# Reading a nanobody interface, mutation by mutation

The target was 5-carboxymethyl-2-hydroxymuconate isomerase from Psychrosphaera: MPHCIIEHSENFNKNIDELISSVFTGAAASELFNENDIKTRTLSYANYQVGKTKSPFIHIAAKILSGRTDEQKAKLSGSILLQMKKLDLGDYILTIEVIDIHRESHAGN

The starting binder was a 112-residue nanobody (VHH): EVQLVESGGGLVQAGGSLRLSCVASGIDVSKMWLAWYRQPPGNERDWVATIIFSFTLYADSVKGRFTVSRDNAKNTLYLQMNSLEPEDTATYYCWDIKRDIWGQGTLVTVSS

Folding the sequences together gives this model.
């Protein structure tokens, strides 16, 4: 049930397919999920600031049901990071976080 | 200040074994996300292996032959390389993933 949300500066609008593919591949490589449950999407930002600059950025939030260990979470973010570093995207700021979804209140089909 | 120093490189015949060391200073190796990369002559750096807590990840080209480990008492990351092939010839680097800090590298030459 993981939701991988890729927030990025708009200069990466031409790279959407490879961003989605890399994040999906990284999340799948963590071996924590059924691949069919991995949901990956992007949000593009035209208006942003990084410190005092407009440096390109990509921020990935992997939202997963709570109950995973710190090691499992690090395997997830590490596997995504490894896939992202294979891309030749030039200089940019990359951050990845793992976010717990509250399991007992989670609802869906 | 975090520093990484590789050692253990050298000349080895094909089929041989070699263990590389990466000594960390300025932070406990147990808290680091660490990787080995290699740069073959005239080529770009290639990922070899990663260790994050107890999880290890390997490039397909080295799976089953290379093992990454750490010794917290010596604050050292190791790369054990078995069944070496001439294609493994490269300068090997350790890398602090979170801090983007590289060692200076150690040369491994595998002769046929």
């Amino acid at each position: 049930m993981p939701h991988c949300i890729i927030e990025h500066s708009e200069n990466f609008n031409k790279n959407i397919d490879e961003l989605i593919s890399s994040v999906f591949t990284g999340a799948a490589a963590s071996e924590l999920f059924n691949e069919n449950d991995i949901k990956t999407r992007t949000l593009s930002y035209a208006n942003y600031q990084v410190g005092k600059t407009k440096s390109p950025f990509i921020h990935i939030a992997a939202k997963i049901l709570s109950g995973r260990t710190d090691e499992q979470k690090a395997k997830l973010s590490g596997s995504i990071l490894l896939q992202m570093k294979k891309l030749d995207l030039g200089d940019y700021i990359l951050t990845i976080e793992v976010i717990d979804i509250h399991r007992e209140s989670h609802a869906g089909n | 200040e975090v520093q990484l120093v590789e050692s253990g490189g050298g000349l080895v015949q094909a089929g041989g074994s070699l263990r590389l060391s990466c000594v960390a200073s300025g932070i406990d190796v147990s808290k680091m996300w660490l990787a080995w990369y290699r740069q073959p002559p005239g080529n770009e750096r290639d990922w070899v292996a990663t260790i994050i807590f107890s999880f290890t990840l390997y490039a397909d080209s080295v799976k089953g032959r290379f093992t990454v480990s750490r010794d917290n008492a010596k604050n050292t990351l190791y790369l054990q390389m078995n069944s070496l092939e001439p294609e493994d010839t490269a300068t090997y680097y350790c890398w602090d993933i979170k801090r983007d800090i590289w060692g200076q590298g150690t040369l491994v030459t595998v002769s046929s």

The site considered here is mostly helical, comprising target residues Ala29 to Glu31 and a face running from Glu71 to Lys86. That face mixes small residues (Ala74, Gly78), leucines (Leu81, Leu82), serines and charged side chains. Numbering is sequential along each chain and follows no antibody scheme.

All structures and binding outcomes below were computed, and none was measured. Each step was made from, and compared with, the best design so far, called the reference. The first reference was the starting nanobody, which could not be placed on the target with confidence.

## Step 1: V29I

Binder Val29, in CDR1, was lengthened to isoleucine. Its original contacts were unknown because the starting pose was uncertain. The V29I variant was predicted to bind about as tightly as the reference and was not kept. Ile29 made no lasting contact with the target, so the extra carbon probably had nothing to pack against.

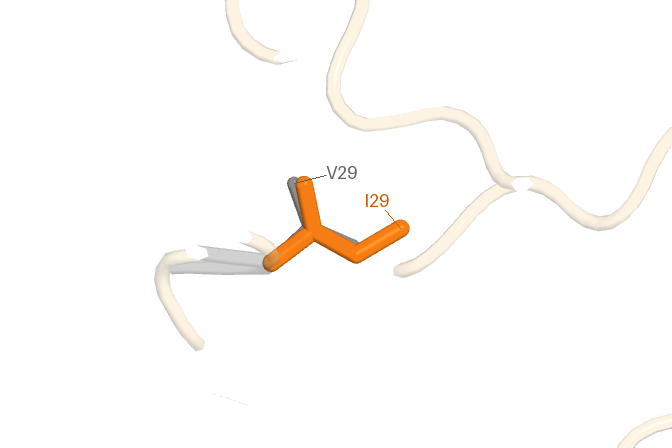
V29I is shown with the old side chain gray and the new one orange; target residues, blue in the close-ups, are too distant to appear here. In every panel, a dashed line is a polar contact in that particular model; some don't hold up in repeat predictions, and the text doesn't count them.

## Step 2: F53Y and I97L

Binder Phe53 in CDR2 gained a hydroxyl, and Ile97 in CDR3 became its isomer, leucine. Neither old residue had assignable contacts. With both mutations in place, the target was predicted to be engaged far better, and this design became the reference.

Tyr53 lay against target Glu71 and Ala74, while Leu97 met target Leu81 and Leu82. An aromatic ring can cover a small alanine, and leucines pack well together, so either change could have helped. This step alone could not divide the credit.

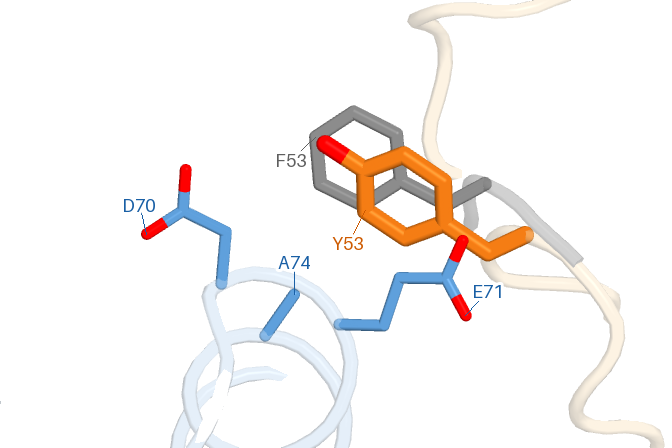
F53Y is shown with target Asp70, Glu71 and Ala74.

## Step 3: W33A

Binder Trp33 in CDR1, which covered target Ala74, Ser77 and Gly78, was cut back to alanine. This left the predicted hold looser, and the reference stood. Ala33 had no persistent target contact. Small residues leave a shallow patch on a helix that a broad indole ring can cover, and a methyl group probably could not reach it.

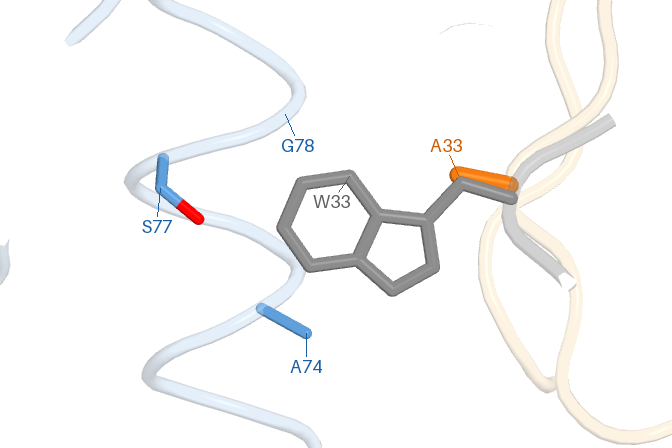
W33A is shown with target Ala74, Ser77 and Gly78.

## Step 4: L97E

Glutamate replaced binder Leu97, which had rested against target Leu81 and Leu82. The variant was predicted to bind far less tightly than the reference and was dropped. No reliable pose remained. A likely reason is that a carboxylate facing leucines must shed water without gaining a polar partner.

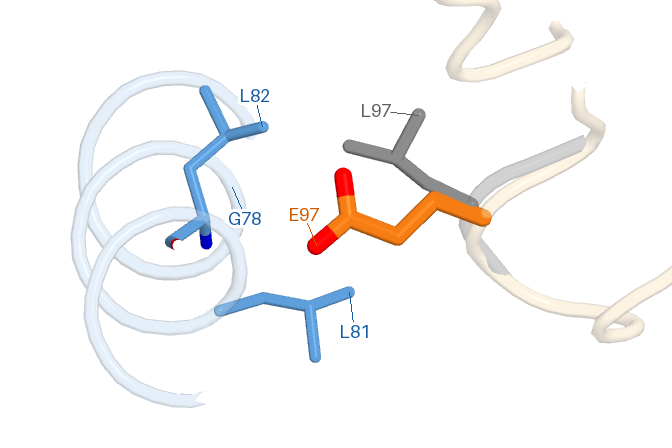
L97E is overlaid on the earlier design's pose, with target Gly78, Leu81 and Leu82.

## Step 5: T50W and Y53K

In the binder's CDR2, Thr50, which touched target Leu82, became tryptophan, and Tyr53, which touched target Glu71 and Ala74, became lysine. With this pair in place, modelled engagement was far worse, and neither mutation was kept.

The binder could no longer be placed confidently. Tryptophan may have crowded the helix, or lysine may have lost the packing that the ring supplied, but their effects could not be separated.

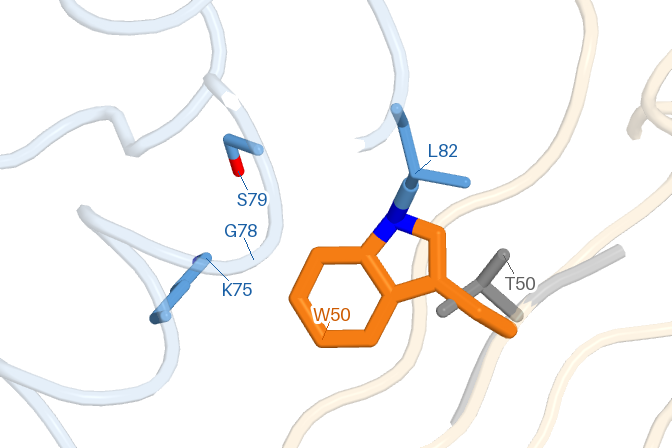
T50W is shown with target Lys75, Gly78, Ser79 and Leu82.

## Step 6: I52N

Binder Ile52 in CDR2, lying against target Ala74 and Gly78, was changed to asparagine. The mutation left the computed hold far looser, so isoleucine stayed. The variant had no dependable pose. Asparagine is not much smaller, but its amide needs hydrogen-bond partners, which an alanine and glycine surface probably could not offer.

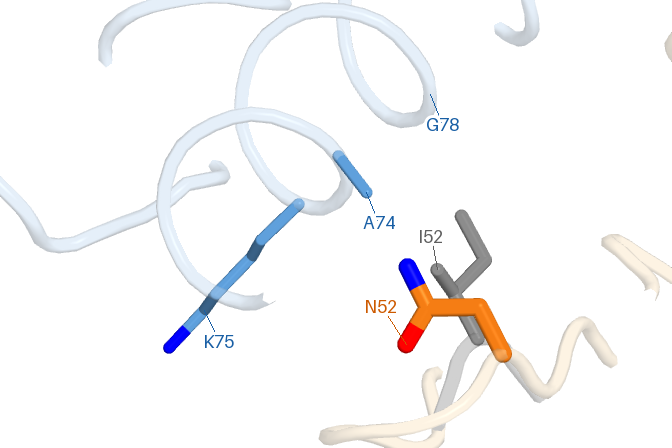
I52N is overlaid on the earlier design's pose, with target Ala74, Lys75 and Gly78.

## Step 7: W95Q

Binder Trp95 in CDR3, which leaned on target Lys85, became glutamine. The variant was predicted to bind about as tightly as the reference, which remained unchanged.

Gln95 only grazed Lys85, while binder Leu97 picked up contact with that lysine, perhaps compensating. Touching the target evidently did not make the large ring essential.

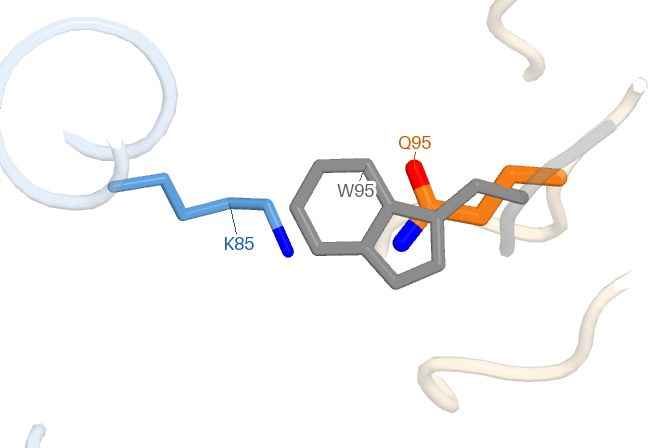
W95Q is shown with target Lys85.

## Step 8: W33G and F55E

Binder Trp33, over target Ala74, Ser77 and Gly78, became glycine, and binder Phe55 in CDR2, against target Lys75, became glutamate. With both in place, predicted engagement was far worse, and the pair was discarded.

The pose became uncertain. Losing the indole had already been costly in step 3, but glycine's flexibility or the new charge could have added to the damage.

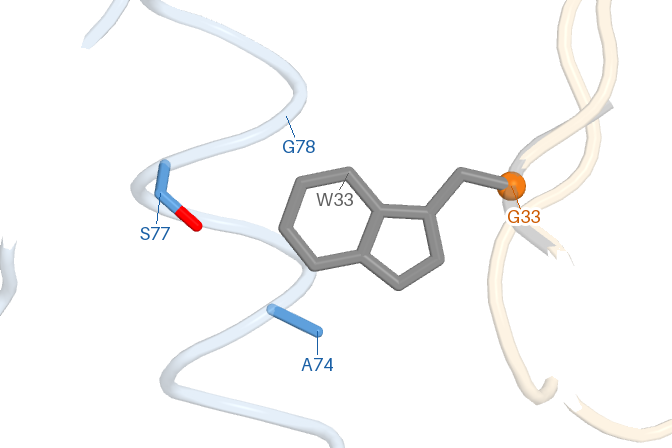
W33G is overlaid on the earlier design's pose, with target Ala74, Ser77 and Gly78.

## Step 9: S54L and L97E

Binder Ser54 in CDR2, which only brushed target Glu71, became leucine, while binder Leu97, against target Leu81 and Leu82, again became glutamate. Together they left the expected hold far looser and were not carried forward.

No trustworthy pose emerged. L97E had done the same by itself, so the result said little about S54L, except that it did not rescue the design.

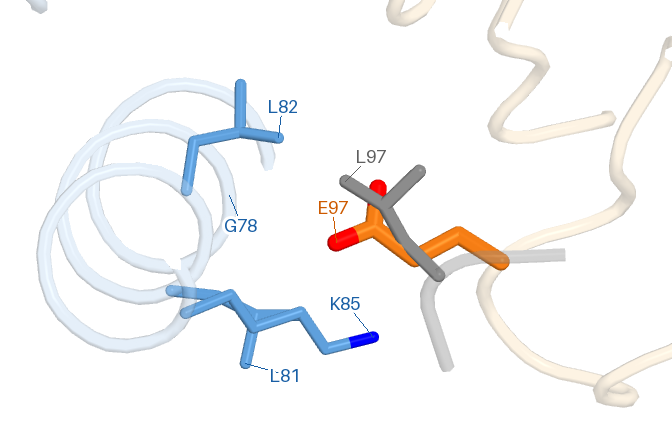
L97E is shown with target Gly78, Leu81, Leu82 and Lys85.

## Step 10: F55L

Binder Phe55, whose ring rested on target Lys75, was replaced by leucine. The F55L variant was predicted to bind more tightly and became the reference.

Leu55 kept the contact with Lys75 and also reached target Ser30 and Glu31. Nearby, binder Ser54 gained a hydrogen bond to target Lys75 and binder Leu57 met target Ala29, although binder Ile52 lost touch with target Ala74. The smaller, nonplanar side chain may have let CDR2 settle against both segments of the site.

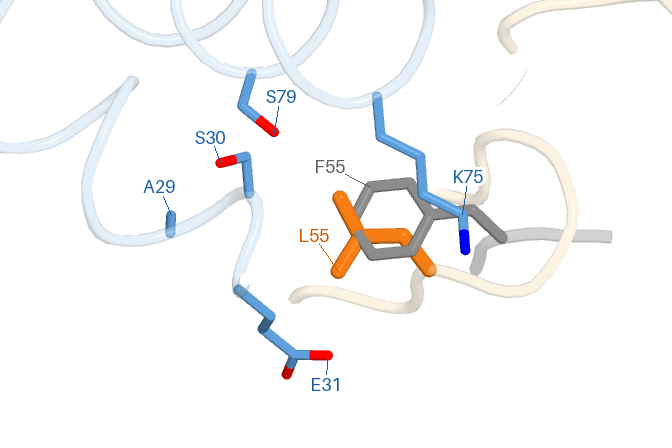
F55L is shown with target Ala29, Ser30, Glu31, Lys75 and Ser79.

## Step 11: T50Q

Binder Thr50, in contact with target Leu82, was changed to glutamine. With T50Q in place, computed engagement was far worse, and threonine was retained. The variant could not be positioned reliably. Both replacements tried here were larger than threonine, which suggests limited room, though only glutamine was tested alone.

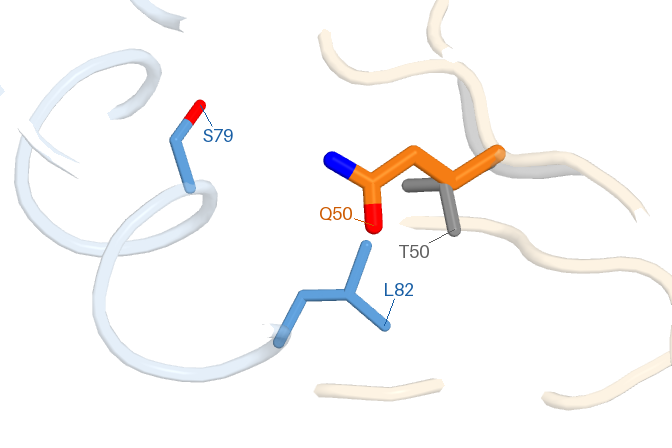
T50Q is shown with target Ser79 and Leu82.

## Step 12: L55E

Glutamate replaced binder Leu55, which touched target Ser30, Glu31 and Lys75. This left the predicted hold looser, and the reference stood.

Glu55 lay against target Glu71 and Lys75 and formed a salt bridge with the lysine, but no longer reached Ser30 or Glu31. Binder Tyr37, Ile52 and Leu57 gained contact with target Leu82, Ala74 and Lys75, respectively. Meanwhile, binder Trp47 lost target Lys86, and target Lys75 lost its packing with Ile52 and its hydrogen bond with Ser54. The salt bridge apparently did not repay this rearrangement.

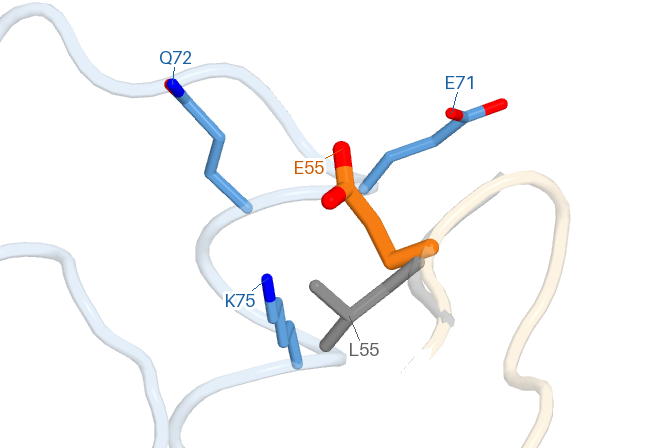
L55E is shown with target Glu71, Gln72 and Lys75, with the old binder overlaid on the new pose.

## Step 13: L55T

Binder Leu55, still against target Ser30, Glu31 and Lys75, was next changed to threonine. With L55T in place, the target was predicted to be engaged far worse, so leucine stayed.

Thr55 touched target Lys75 and hydrogen-bonded to target Glu71, including through the backbone. Binder Ser54 also gained a backbone hydrogen bond to Glu71, and binder Ile52 traded target Lys75 for Ala74. Farther away, binder Trp33 lost target Leu81 and binder Trp47 lost target Lys86. As with glutamate, a polar residue seemed to draw the loop toward Glu71 at the expense of packing elsewhere.

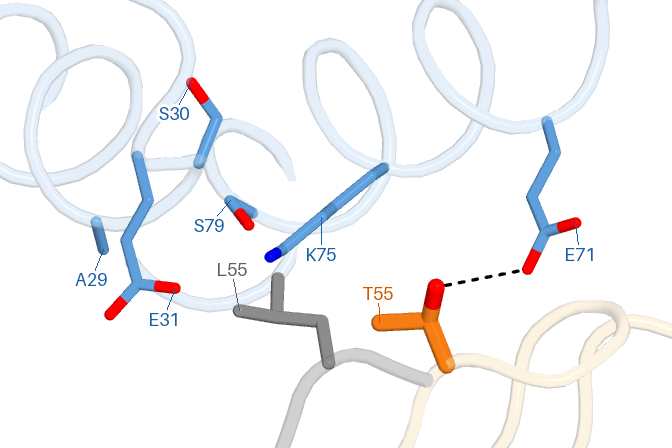
L55T is shown with target Ala29, Ser30, Glu31, Glu71, Lys75 and Ser79.

## Step 14: W33L

Binder Trp33, which in this reference spanned target Ala74, Ser77, Gly78 and Leu81, became leucine. The mutation left the modelled hold looser and was not kept.

Leu33 reached only Gly78, and binder Leu97 lost its contact with target Leu81. Taken with W33A, this suggested that hydrophobicity alone was insufficient and that the breadth of the indole mattered.

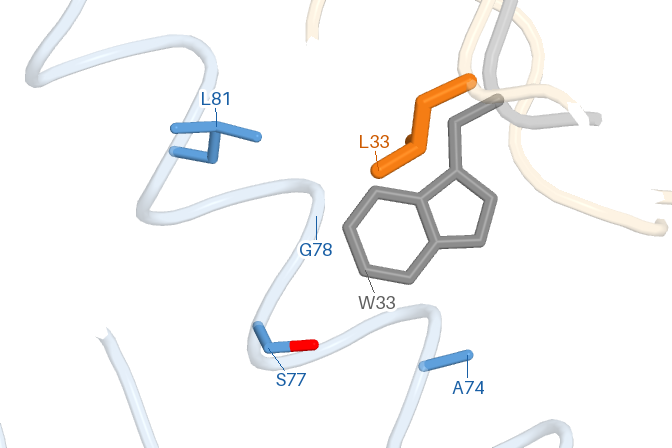
W33L is shown with target Ala74, Ser77, Gly78 and Leu81.

## Step 15: I52Q and S54E

Binder Ile52, now against target Lys75 and Gly78, became glutamine, and binder Ser54, hydrogen-bonded to that lysine, became glutamate. The variant was predicted to bind far less tightly than the reference and was set aside.

Its placement was too uncertain to assign contacts. An amide at position 52 recalled step 6, making I52Q a plausible cause, but S54E was not tested separately and may have contributed.

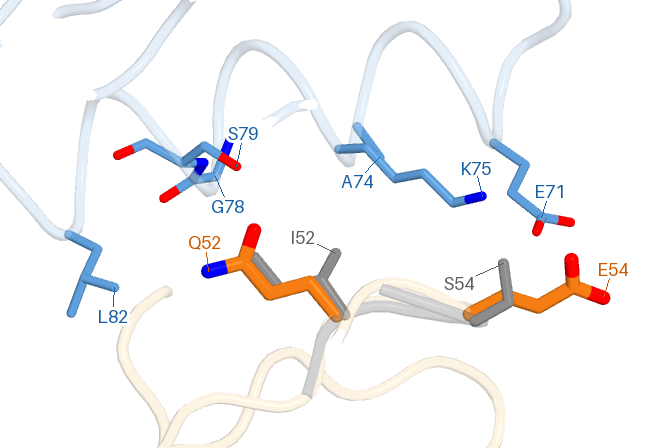
I52Q and S54E are overlaid on the earlier design's pose, with target Glu71, Ala74, Lys75, Gly78, Ser79 and Leu82.

## Step 16: L97I

Binder Leu97, touching target Leu81, Leu82 and Lys85, was returned to the original isoleucine. With L97I in place, predicted engagement was far worse, and leucine was retained.

No convincing pose remained, even with binder Tyr53 present. Isoleucine branches closer to the backbone, and that shape probably fitted the target's leucines poorly. This reversal supported a role for I97L in step 2, while leaving the contribution of F53Y unresolved.

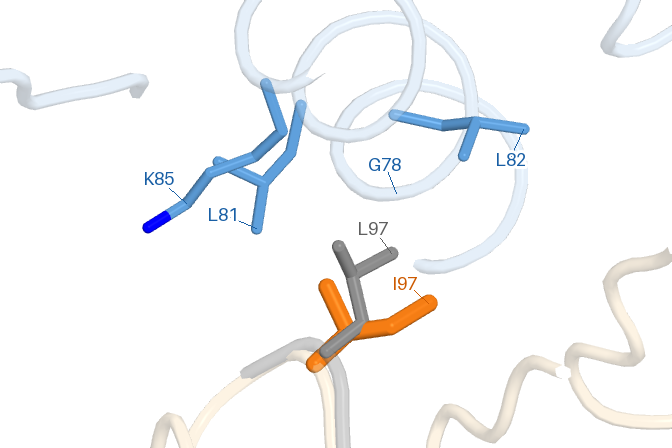
L97I is overlaid on the earlier design's pose, with target Gly78, Leu81, Leu82 and Lys85.

## Step 17: S54D

Binder Ser54, hydrogen-bonded to target Lys75, was changed to aspartate. S54D left the predicted hold tighter, and the variant became the reference.

Asp54 formed a salt bridge with the same lysine. The short acidic side chain probably added charge attraction where a polar contact already fitted. Unlike the salt bridge in step 12, this one came without giving up binder Leu55.

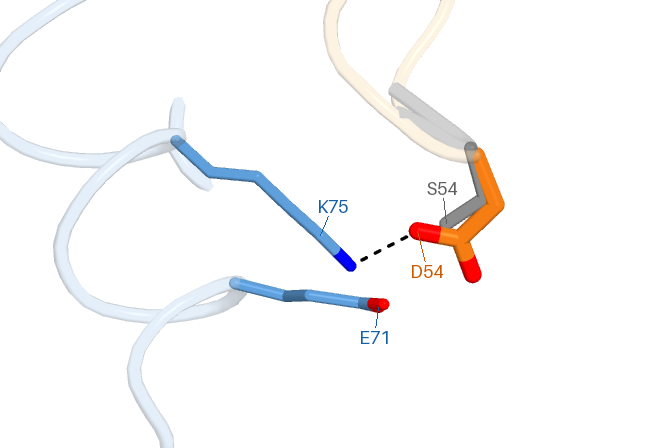
S54D is shown with target Glu71 and Lys75.

## Step 18: D28P

Binder Asp28 in CDR1, which had no stable contact with the target, became proline. The variant was predicted to bind about as tightly as the reference and was not adopted. Pro28 made no stable contact either, so the lost charge and stiffer backbone probably lay too far from the interface to matter.

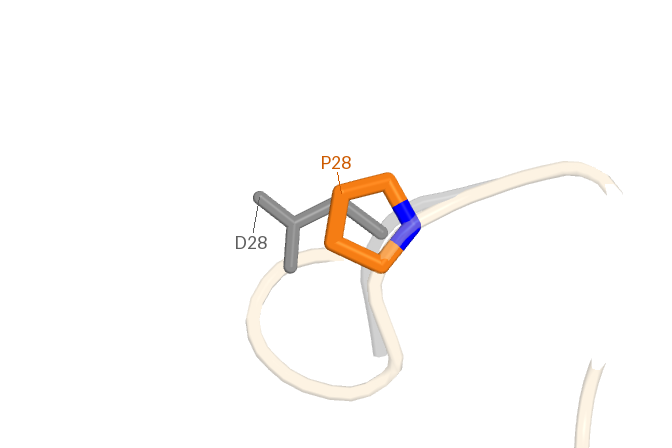
D28P is shown with no target residue near enough to be drawn.

## The resulting design

The best design was the reference from step 17, carrying F53Y, S54D, F55L and I97L. It had a confidently modelled interface and was predicted to bind far better than the starting nanobody.

Its sequence was: EVQLVESGGGLVQAGGSLRLSCVASGIDVSKMWLAWYRQPPGNERDWVATIIYDLTLYADSVKGRFTVSRDNAKNTLYLQMNSLEPEDTATYYCWDLKRDIWGQGTLVTVSS

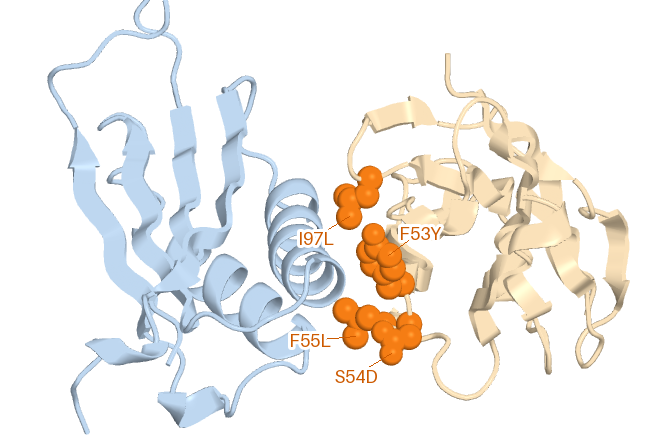
The whole final complex is shown with the target pale blue, the binder pale orange and the side chains that differ from the start as orange spheres.

## What this target wants from a binder

The predictions favored closely fitted nonpolar side chains along the target helix. On the binder, that meant a broad tryptophan at 33 over target Ala74, Ser77, Gly78 and Leu81, isoleucine at 52 against target Lys75 and Gly78, and a compact threonine at 50 beside target Leu82. Leucine was preferred at 97, against target Leu81 and Leu82, and at 55, linking target Ser30 and Glu31 with Lys75. Added charge helped at binder position 54, where aspartate paired with target Lys75.

Binder Tyr53, Leu57 and framework Trp47 also contacted the target, though their individual worth was not isolated. Binder Trp95 tolerated glutamine, and the mutations at 28 and 29 made little difference.

The predictions argued against shrinking binder position 33, enlarging 50, placing an amide at 52, or putting glutamate or isoleucine at 97. They also disfavored polar replacements for Leu55, whose new hydrogen bonds or salt bridge came with a loss of existing packing.